# A nanobody against a DUF1508 domain

A tryptophan lies on a strand of this DUF1508 domain-containing protein from *Rhizocola hellebori*, at one side of a site shared between strand and helix. Hydrophobic side chains mingle there with charged ones, and the binder facing them is a 125-residue nanobody.

Target: MAGIGPTGWTLEGRWWNGAYGRIARRDMWLYTNGYVWRVEARQGDGDAAVWSKQFTSEQLARELAAQMMARSGDQWRDLTSLVQSPPTAGR

Starting nanobody: DVQLVESGGGSVQAGGSLRLSCAASGKTFDIVIMGWFRQAPGKEREGVAAGSRSGGATYYADSVKGRFTVSLDNAENTVYLQMNSLKPEDTALYYCAAAVFDGGSSPSWDAYDYWGQGTQVTVSS

The predicted pose of the binder on its target:
């Protein structure tokens, strides 16, 4: 079943590869709308994902993100607690 | 550049069992998750079960929990679906699907990048 995305996406995870700059910095984002779980990869400080994938399963989405981070060879930092404030602009 | 080939479909009476297999070939190192979907005539395709190659995550649709088991054999690049206590409503075309690491394939909004041709499962009452 294809997911129908309501407007209420919630950020559930954010990781940073510890690098700086427009080319080397990578972030991983995890969102949910209550129905599907979306993983996004981002580069630099850009406001658009360079790719994304989504699943109906939280565990599969988190596993994909974990495998992407593990295979990159970078030392990823979990920023989730730092960004889980009330809804922010720019989501 | 991953090819998926399903096998193991067939006809069985209600209460019976079948085991589906899906062999992956090509750039199989890139595969992270393999799963099973099904589609009955006149219905939308639905996810059935999936598992990660690491063994860290599995998924089952509520309608199949306790009856179906997904497993992966990484050495053979094969995913299995053991289907027990089959019901007529399990009748469908079953598809294998794979999600890959982003470094090799185009991104996908629906998570799974490669799909098999499907294998028919028919459960008679």
């Amino acid at each position: 079943m294809a997911g129908i995305g309501p407007t209420g996406w919630t950020l559930e995870g954010r990781w940073w590869n510890g690098a700086y700059g427009r080319i080397a910095r990578r972030d991983m984002w995890l969102y949910t709308n209550g129905y599907v779980w979306r993983v996004e990869a981002r580069q630099g400080d850009g406001d658009a994902a360079v790719w994304s994938k989504q699943f109906t399963s939280e565990q599969l989405a988190r596993e994909l993100a974990a495998q992407m981070m593990a295979r990159s060879g970078d030392q990823w930092r979990d920023l989730t607690s730092l960004v889980q404030s009330p809804p922010t602009a720019g989501r | 550049d991953v090819q998926l080939v399903e096998s193991g479909g067939g006809s069985v009476q209600a209460g019976g069992s079948l085991r589906l297999s899906c062999a992956a070939s090509g750039k199989t190192f890139d595969i992270v998750i393999m799963g099973w979907f099904r589609q009955a005539p006149g219905k939308e395709r639905e996810g059935v079960a999936a598992g990660s190659r690491s063994g860290g995550a599995t998924y089952y649709a509520d309608s199949v929990k306790g009856r179906f088991t997904v497993s992966l054999d990484n050495a053979e690049n094969t995913v299995y679906l053991q289907m027990n206590s089959l019901k007529p409503e399990d009748t469908a075309l079953y598809y294998c699907a794979a999600a890959v690491f982003d470094g090799g394939s185009s991104p996908s909004w629906d998570a799974y990048d490669y799909w098999g041709q499907g294998t028919q499962v028919t459960v008679s009452s």

All structures and effects described here are model predictions, untested by experiment. Numbering runs sequentially along each chain and follows no antibody scheme.

At the outset, the nanobody's CDR1 and CDR2 loops lie mainly against the target helix that carries Leu60, Glu63 and Arg71. CDR3 reaches the target strand from Trp51 to Phe55. Every change is made in the nanobody, and each design is compared with the current lead, initially the starting sequence.

## Lysine in place of Ser54, phenylalanine in place of Asp110

Ser54 in CDR2 hydrogen-bonds to target Glu63, while Asp110 in CDR3 only grazes target Gln54. Predicted affinity falls sharply. The model cannot place the nanobody reliably, so new contacts are unknown and neither change can be singled out.

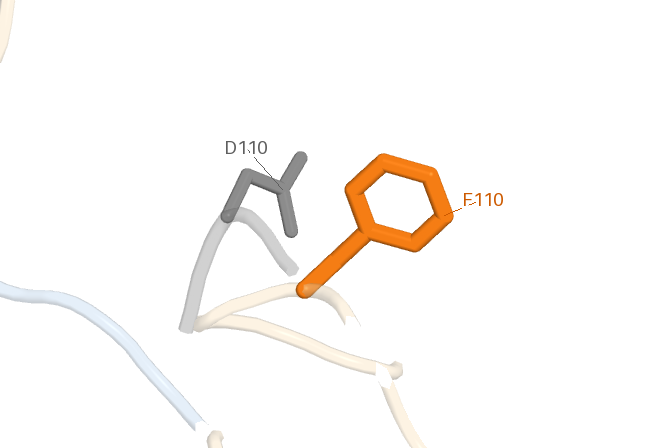
Phenylalanine in place of Asp110, with old side chain gray and new orange; target residues, blue in close-ups, are too distant to appear here. Throughout, dashed lines are the polar contacts of just the one model drawn; some don't hold up in repeat predictions, and the text doesn't count them.

## Asparagine in place of Trp109, tryptophan in place of Asp113

In CDR3, Trp109 brushes target Ser52 and Gln54, and Asp113 forms a salt bridge with target Lys53. This design is expected to be a much weaker binder. Its position is uncertain, but losing the charge that pairs with the lysine is a plausible cost.

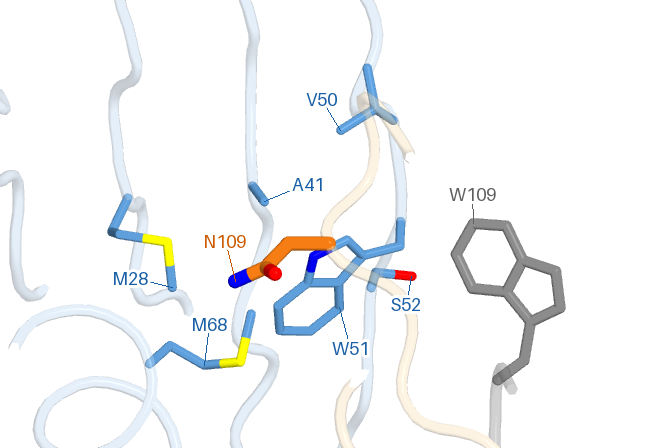
Asparagine in place of Trp109, overlaid on the lead's pose near target Val50, Trp51 and Ser52.

## Threonine in place of Ser54, arginine in place of Ala57

Ser54 bonds to target Glu63, and its CDR2 neighbor Ala57 rests against target Gln59, Leu60 and Glu63. The pair is predicted to be highly damaging. No dependable complex emerges; the larger side chains may crowd the helix.

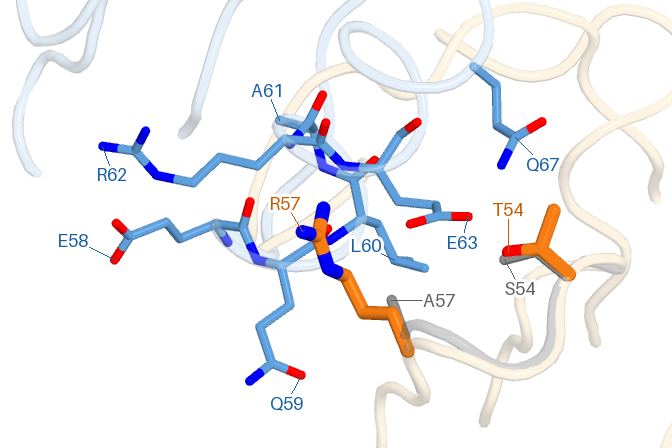
Threonine in place of Ser54 and arginine in place of Ala57, overlaid on the lead's pose near target Gln59, Leu60 and Glu63.

## Asparagine in place of Ala57, histidine in place of Phe101

Ala57 sits against the target helix, and Phe101 in CDR3 meets it farther along, at Met68 and Arg71. Predicted affinity drops steeply, leaving the binding geometry unresolved. Both replacements put polar groups where nonpolar ones packed, and either might be responsible.

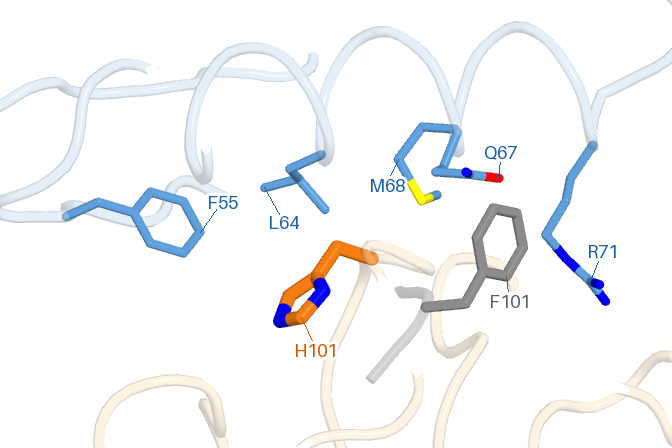
Histidine in place of Phe101, with target Leu64, Gln67, Met68 and Arg71.

## Valine in place of Trp109

Trp109 makes only glancing contact with target Ser52 and Gln54. A far weaker binder is expected, with no trustworthy placement. Such slight contacts do not explain the loss.

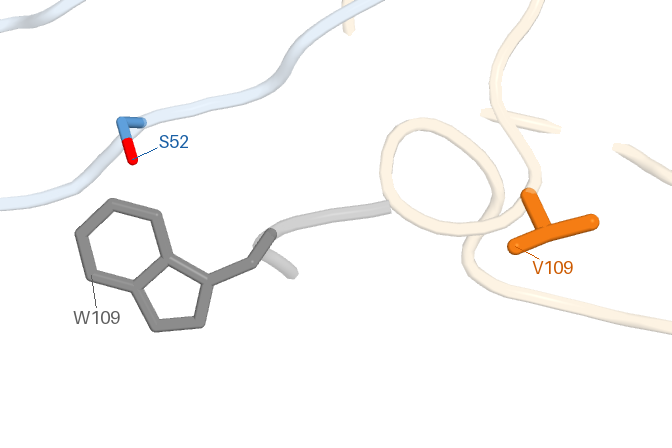
Valine in place of Trp109, overlaid on the lead's pose near target Ser52.

## Arginine in place of Ala57, isoleucine in place of Ser108

Ala57 packs on the target helix, whereas Ser108 in CDR3 skims target Ser52 and Lys53. The combination is predicted to be severely damaging, and its pose is uncertain. Every enlargement of Ala57 has fared badly, suggesting limited room, though each came with another change.

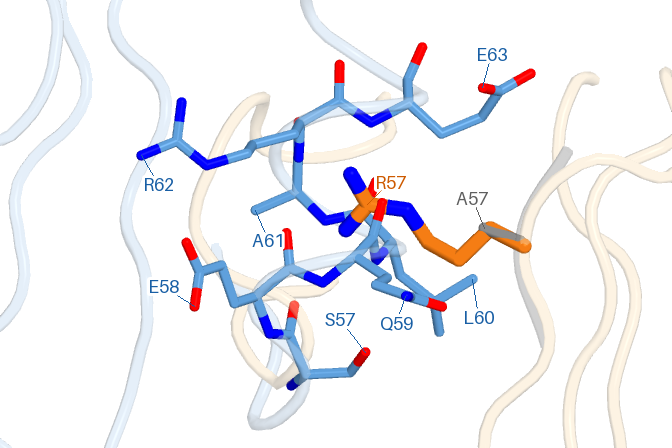
Arginine in place of Ala57, overlaid on the lead's pose near target Gln59, Leu60 and Glu63.

## Isoleucine in place of Phe101

Phe101 lies against target Met68 and Arg71. Predicted affinity falls heavily, and the model finds no convincing complex. Since isoleucine is also hydrophobic, and the histidine design failed too, the position may need a large, flat, nonpolar ring.

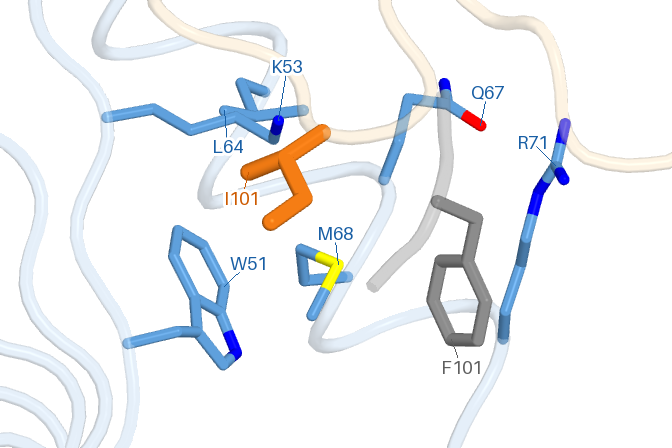
Isoleucine in place of Phe101, overlaid on the lead's pose near target Leu64, Met68 and Arg71.

## Asparagine in place of Ser108

Ser108 has only marginal contact with target Ser52 and Lys53. The design is expected to bind much more weakly and cannot be placed with confidence. The contacts offer no explanation, though the loop may need a small residue here.

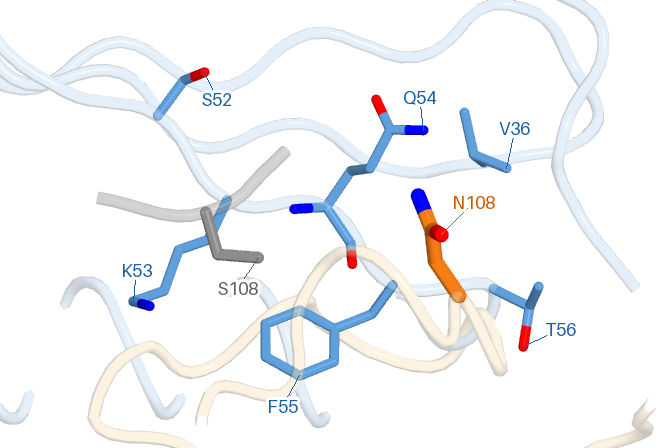
Asparagine in place of Ser108, overlaid on the lead's pose near target Ser52, Lys53 and Gln54.

## Asparagine in place of Ser54, serine in place of Thr58

In CDR2, Ser54 hydrogen-bonds to target Glu63 and Thr58 grazes target Ser57. A large fall in affinity is predicted, without a reliable structure. Serine's short reach may suit the glutamate better than lysine, threonine or asparagine, but none was tried alone.

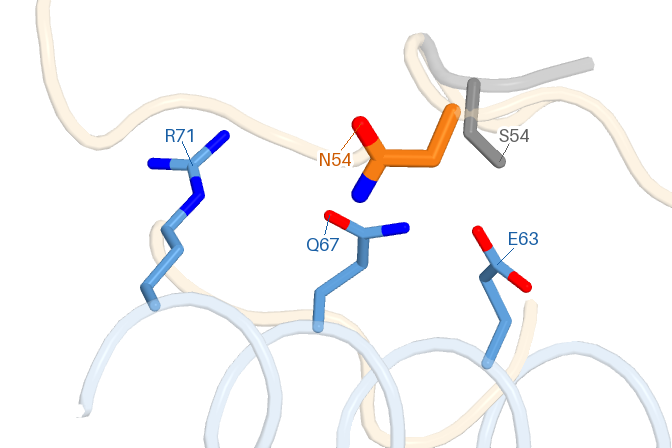
Asparagine in place of Ser54, with target Glu63, Gln67 and Arg71.

## Leucine in place of Ala111

Ala111 in CDR3 nestles against target Gln54 and Phe55. Leucine is predicted to be very damaging. The complex is uncertain, but extra bulk could hold the loop away from the strand. The starting sequence remains the current lead.

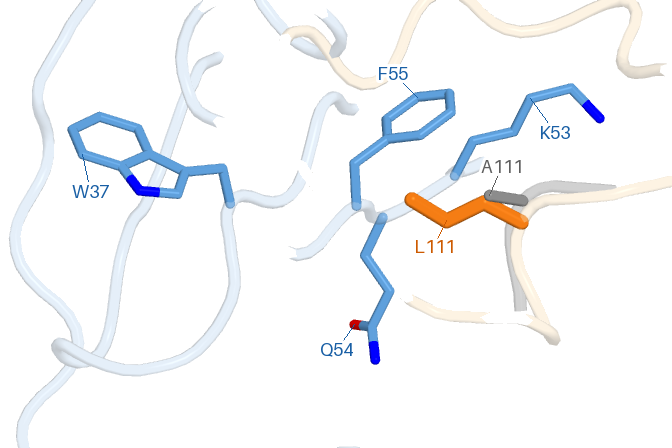
Leucine in place of Ala111, overlaid on the lead's pose near target Lys53, Gln54 and Phe55.

## Arginine in place of Gly56, glycine in place of Ala111

Gly56 in CDR2 scarcely reaches target Glu63, while Ala111 contacts target Gln54 and Phe55. Predicted affinity rises, and both changes enter the current lead.

Arg56 forms a salt bridge with Glu63, and Gly111 makes a backbone-to-backbone hydrogen bond with Gln54. The nanobody's Ala99 now meets target Phe55, and its Gly103 backbone bonds to target Trp51. Charge pairing and a closer approach to the strand could both contribute.

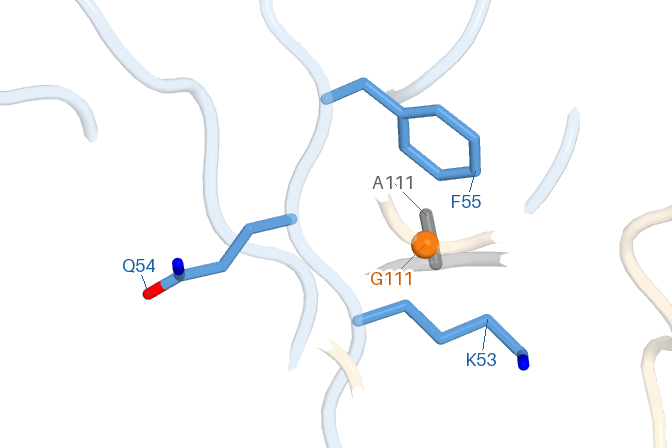
Glycine in place of Ala111, with target Lys53, Gln54 and Phe55.

## Valine in place of Trp109, phenylalanine in place of Tyr112

Trp109 now grazes just Gln54 of the target, and Tyr112 in CDR3 packs on target Phe55. The design is expected to be a stronger binder and becomes the current lead.

Val109 reaches target Val36, and Phe112 keeps the aromatic contact. The nanobody's Pro107 backbone gains a hydrogen bond to target Gln54, while its Ala57 loses touch with target Leu60. Valine alone was predicted to damage the starting design, so its effect seems to depend on the accompanying changes, perhaps through the shape of CDR3.

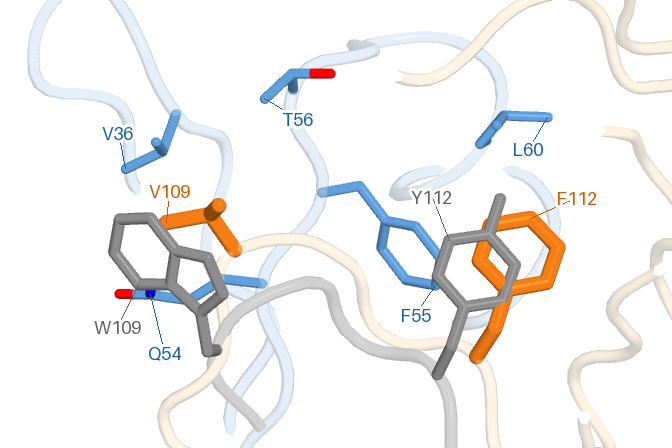
Valine in place of Trp109 and phenylalanine in place of Tyr112, with target Val36, Gln54 and Phe55.

## Tyrosine in place of Gly104, threonine in place of Gly111

Gly104 in CDR3 lightly touches target Trp51 and Lys53, and Gly111 bonds to the target Gln54 backbone. Predicted affinity plunges, and no credible pose remains. Either side chain might obstruct the strand or restrict a backbone shape that glycine allows.

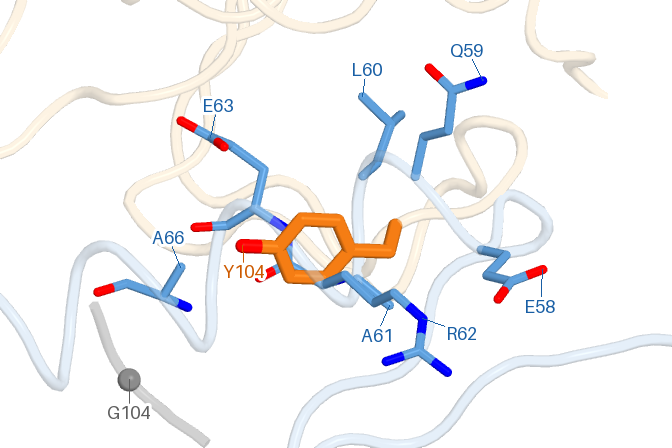
Tyrosine in place of Gly104, overlaid on the lead's pose near target Gln59, Leu60 and Glu63.

## Aspartate in place of Ala99

Ala99 in CDR3 touches target Phe55. The change is predicted to be advantageous and joins the current lead.

Asp99 packs against target Lys53 and forms a salt bridge with it, the likely source of the gain. The nanobody's Gly104 backbone also bonds to target Trp51, Val109 reaches target Phe55, and Ala57 regains target Leu60. Gly111 loses its backbone bond, which therefore seems dispensable.

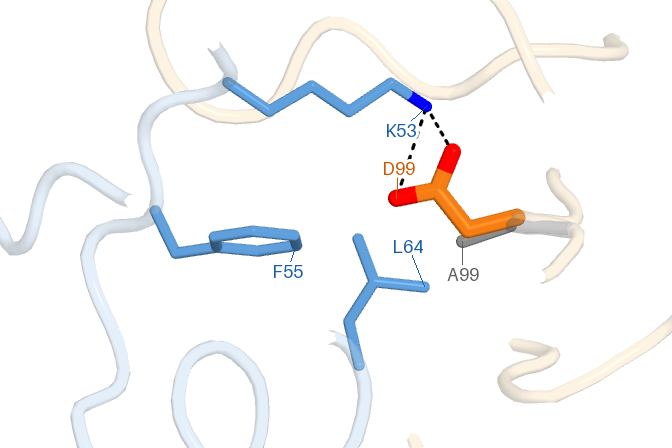
Aspartate in place of Ala99, with target Lys53, Phe55 and Leu64.

## Glycine in place of Ser52

The nanobody's Ser52, in CDR2, packs against target Glu63. Predicted affinity falls, so serine stays.

Gly52 hardly touches the helix. Although nanobody Ile33 gains contact with target Phe55 and the Ser54 backbone bonds to Glu63, Arg56 loses its salt bridge. Nanobody Ala57 and Asp110 lose packing, and nanobody Arg53 approaches the like-charged target Arg71. The serine probably helps hold CDR2 in position.

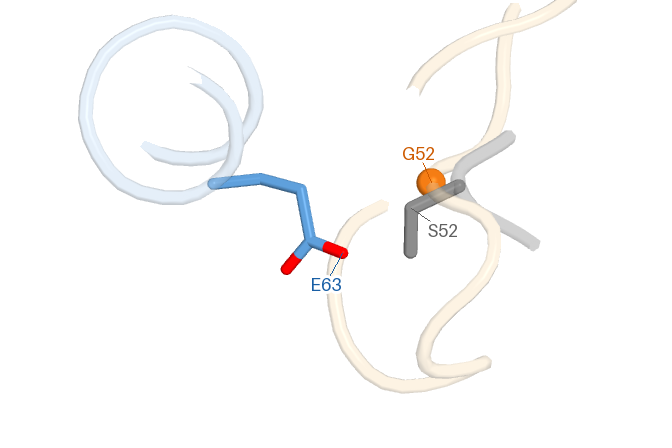
Glycine in place of nanobody Ser52, with target Glu63.

## Serine in place of Asp99, tryptophan in place of Phe112

Asp99 pairs with target Lys53, and Phe112 rests on target Phe55. A much weaker binder is expected, and the current lead stands.

Ser99 touches Phe55 but has no salt bridge, while Trp112 spans target Phe55 and Leu60. New backbone bonds form to target Lys53 and Gln54, yet nanobody Gly103 and Gly104 both release target Trp51. The new contacts apparently cannot offset these losses, though the two changes cannot be separated.

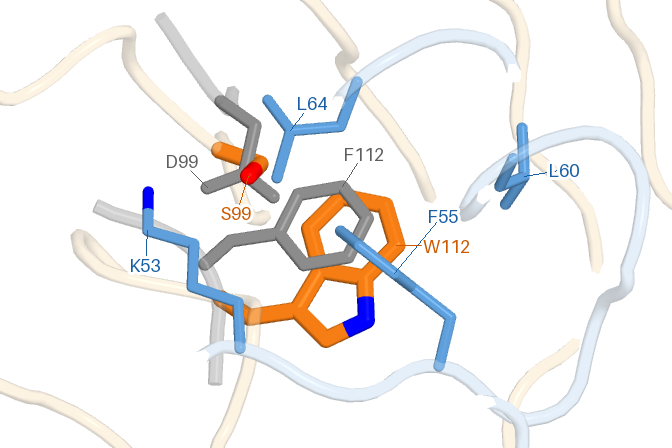
Serine in place of Asp99 and tryptophan in place of Phe112, with target Lys53, Phe55 and Leu60.

## Threonine in place of Asp30, lysine in place of Ser105

Asp30 in CDR1 brushes target Arg71. Ser105 in CDR3 packs on target Trp51 and hydrogen-bonds to the target Ser52 backbone. The pair is predicted to be strongly damaging, with the placement in doubt. Lysine may fit poorly where the short hydroxyl side chain bonded, and both changes add net positive charge near a site bearing basic residues.

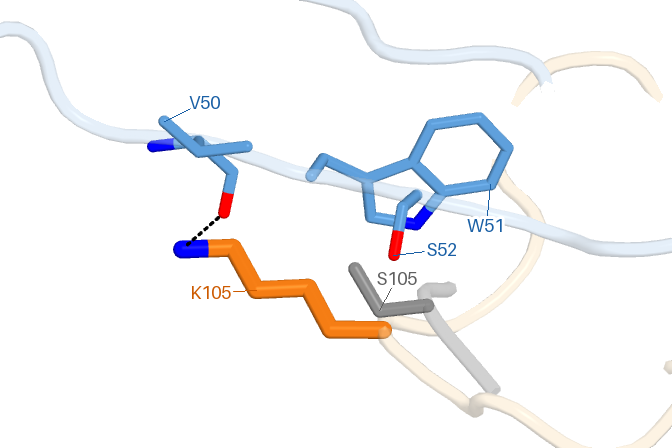
Lysine in place of Ser105, with target Val50, Trp51 and Ser52.

## What the target favors

The best design carries Arg56, Asp99, Val109, Gly111 and Phe112. It is expected to be a far stronger binder than the starting nanobody, and its interface is modelled with confidence.

Best design: DVQLVESGGGSVQAGGSLRLSCAASGKTFDIVIMGWFRQAPGKEREGVAAGSRSGRATYYADSVKGRFTVSLDNAENTVYLQMNSLKPEDTALYYCAADVFDGGSSPSVDGFDYWGQGTQVTVSS

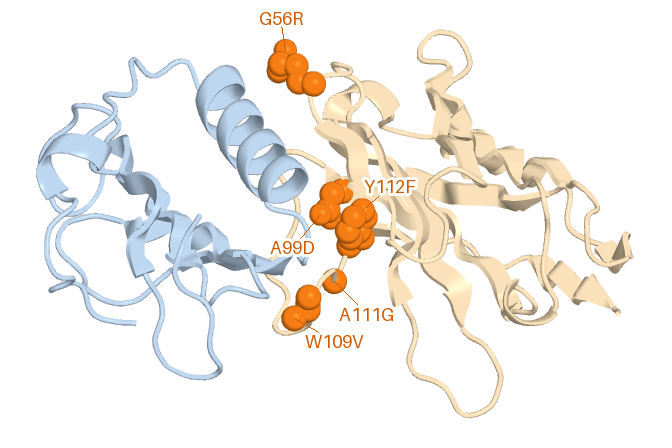
The whole complex, with target pale blue, nanobody pale orange and side chains that differ from the start as orange spheres.

The predictions favor complementary charges on both halves of the site. Nanobody Asp99 and Asp113 pair with target Lys53. Nanobody Arg56 pairs with target Glu63, supported by the short side chains of Ser52, Ser54 and Ala57.

Nonpolar packing accompanies these pairs. Nanobody Phe101 covers target Met68 and Arg71, Val109 and Phe112 meet target Phe55, and Val32 and Ile33 lie against the helix. Along the strand, the models favor small residues and hydrogen bonds: nanobody Gly103 through Ser106 engage target Trp51 and Ser52, and Asp110 bonds to target Gln54 and Thr56.

They disfavor bulk at nanobody position 111 and, less conclusively, at 54, 57, 104, 105 and 108. They also argue against removing the Ser52 side chain, the Phe101 ring or the acids facing target Lys53.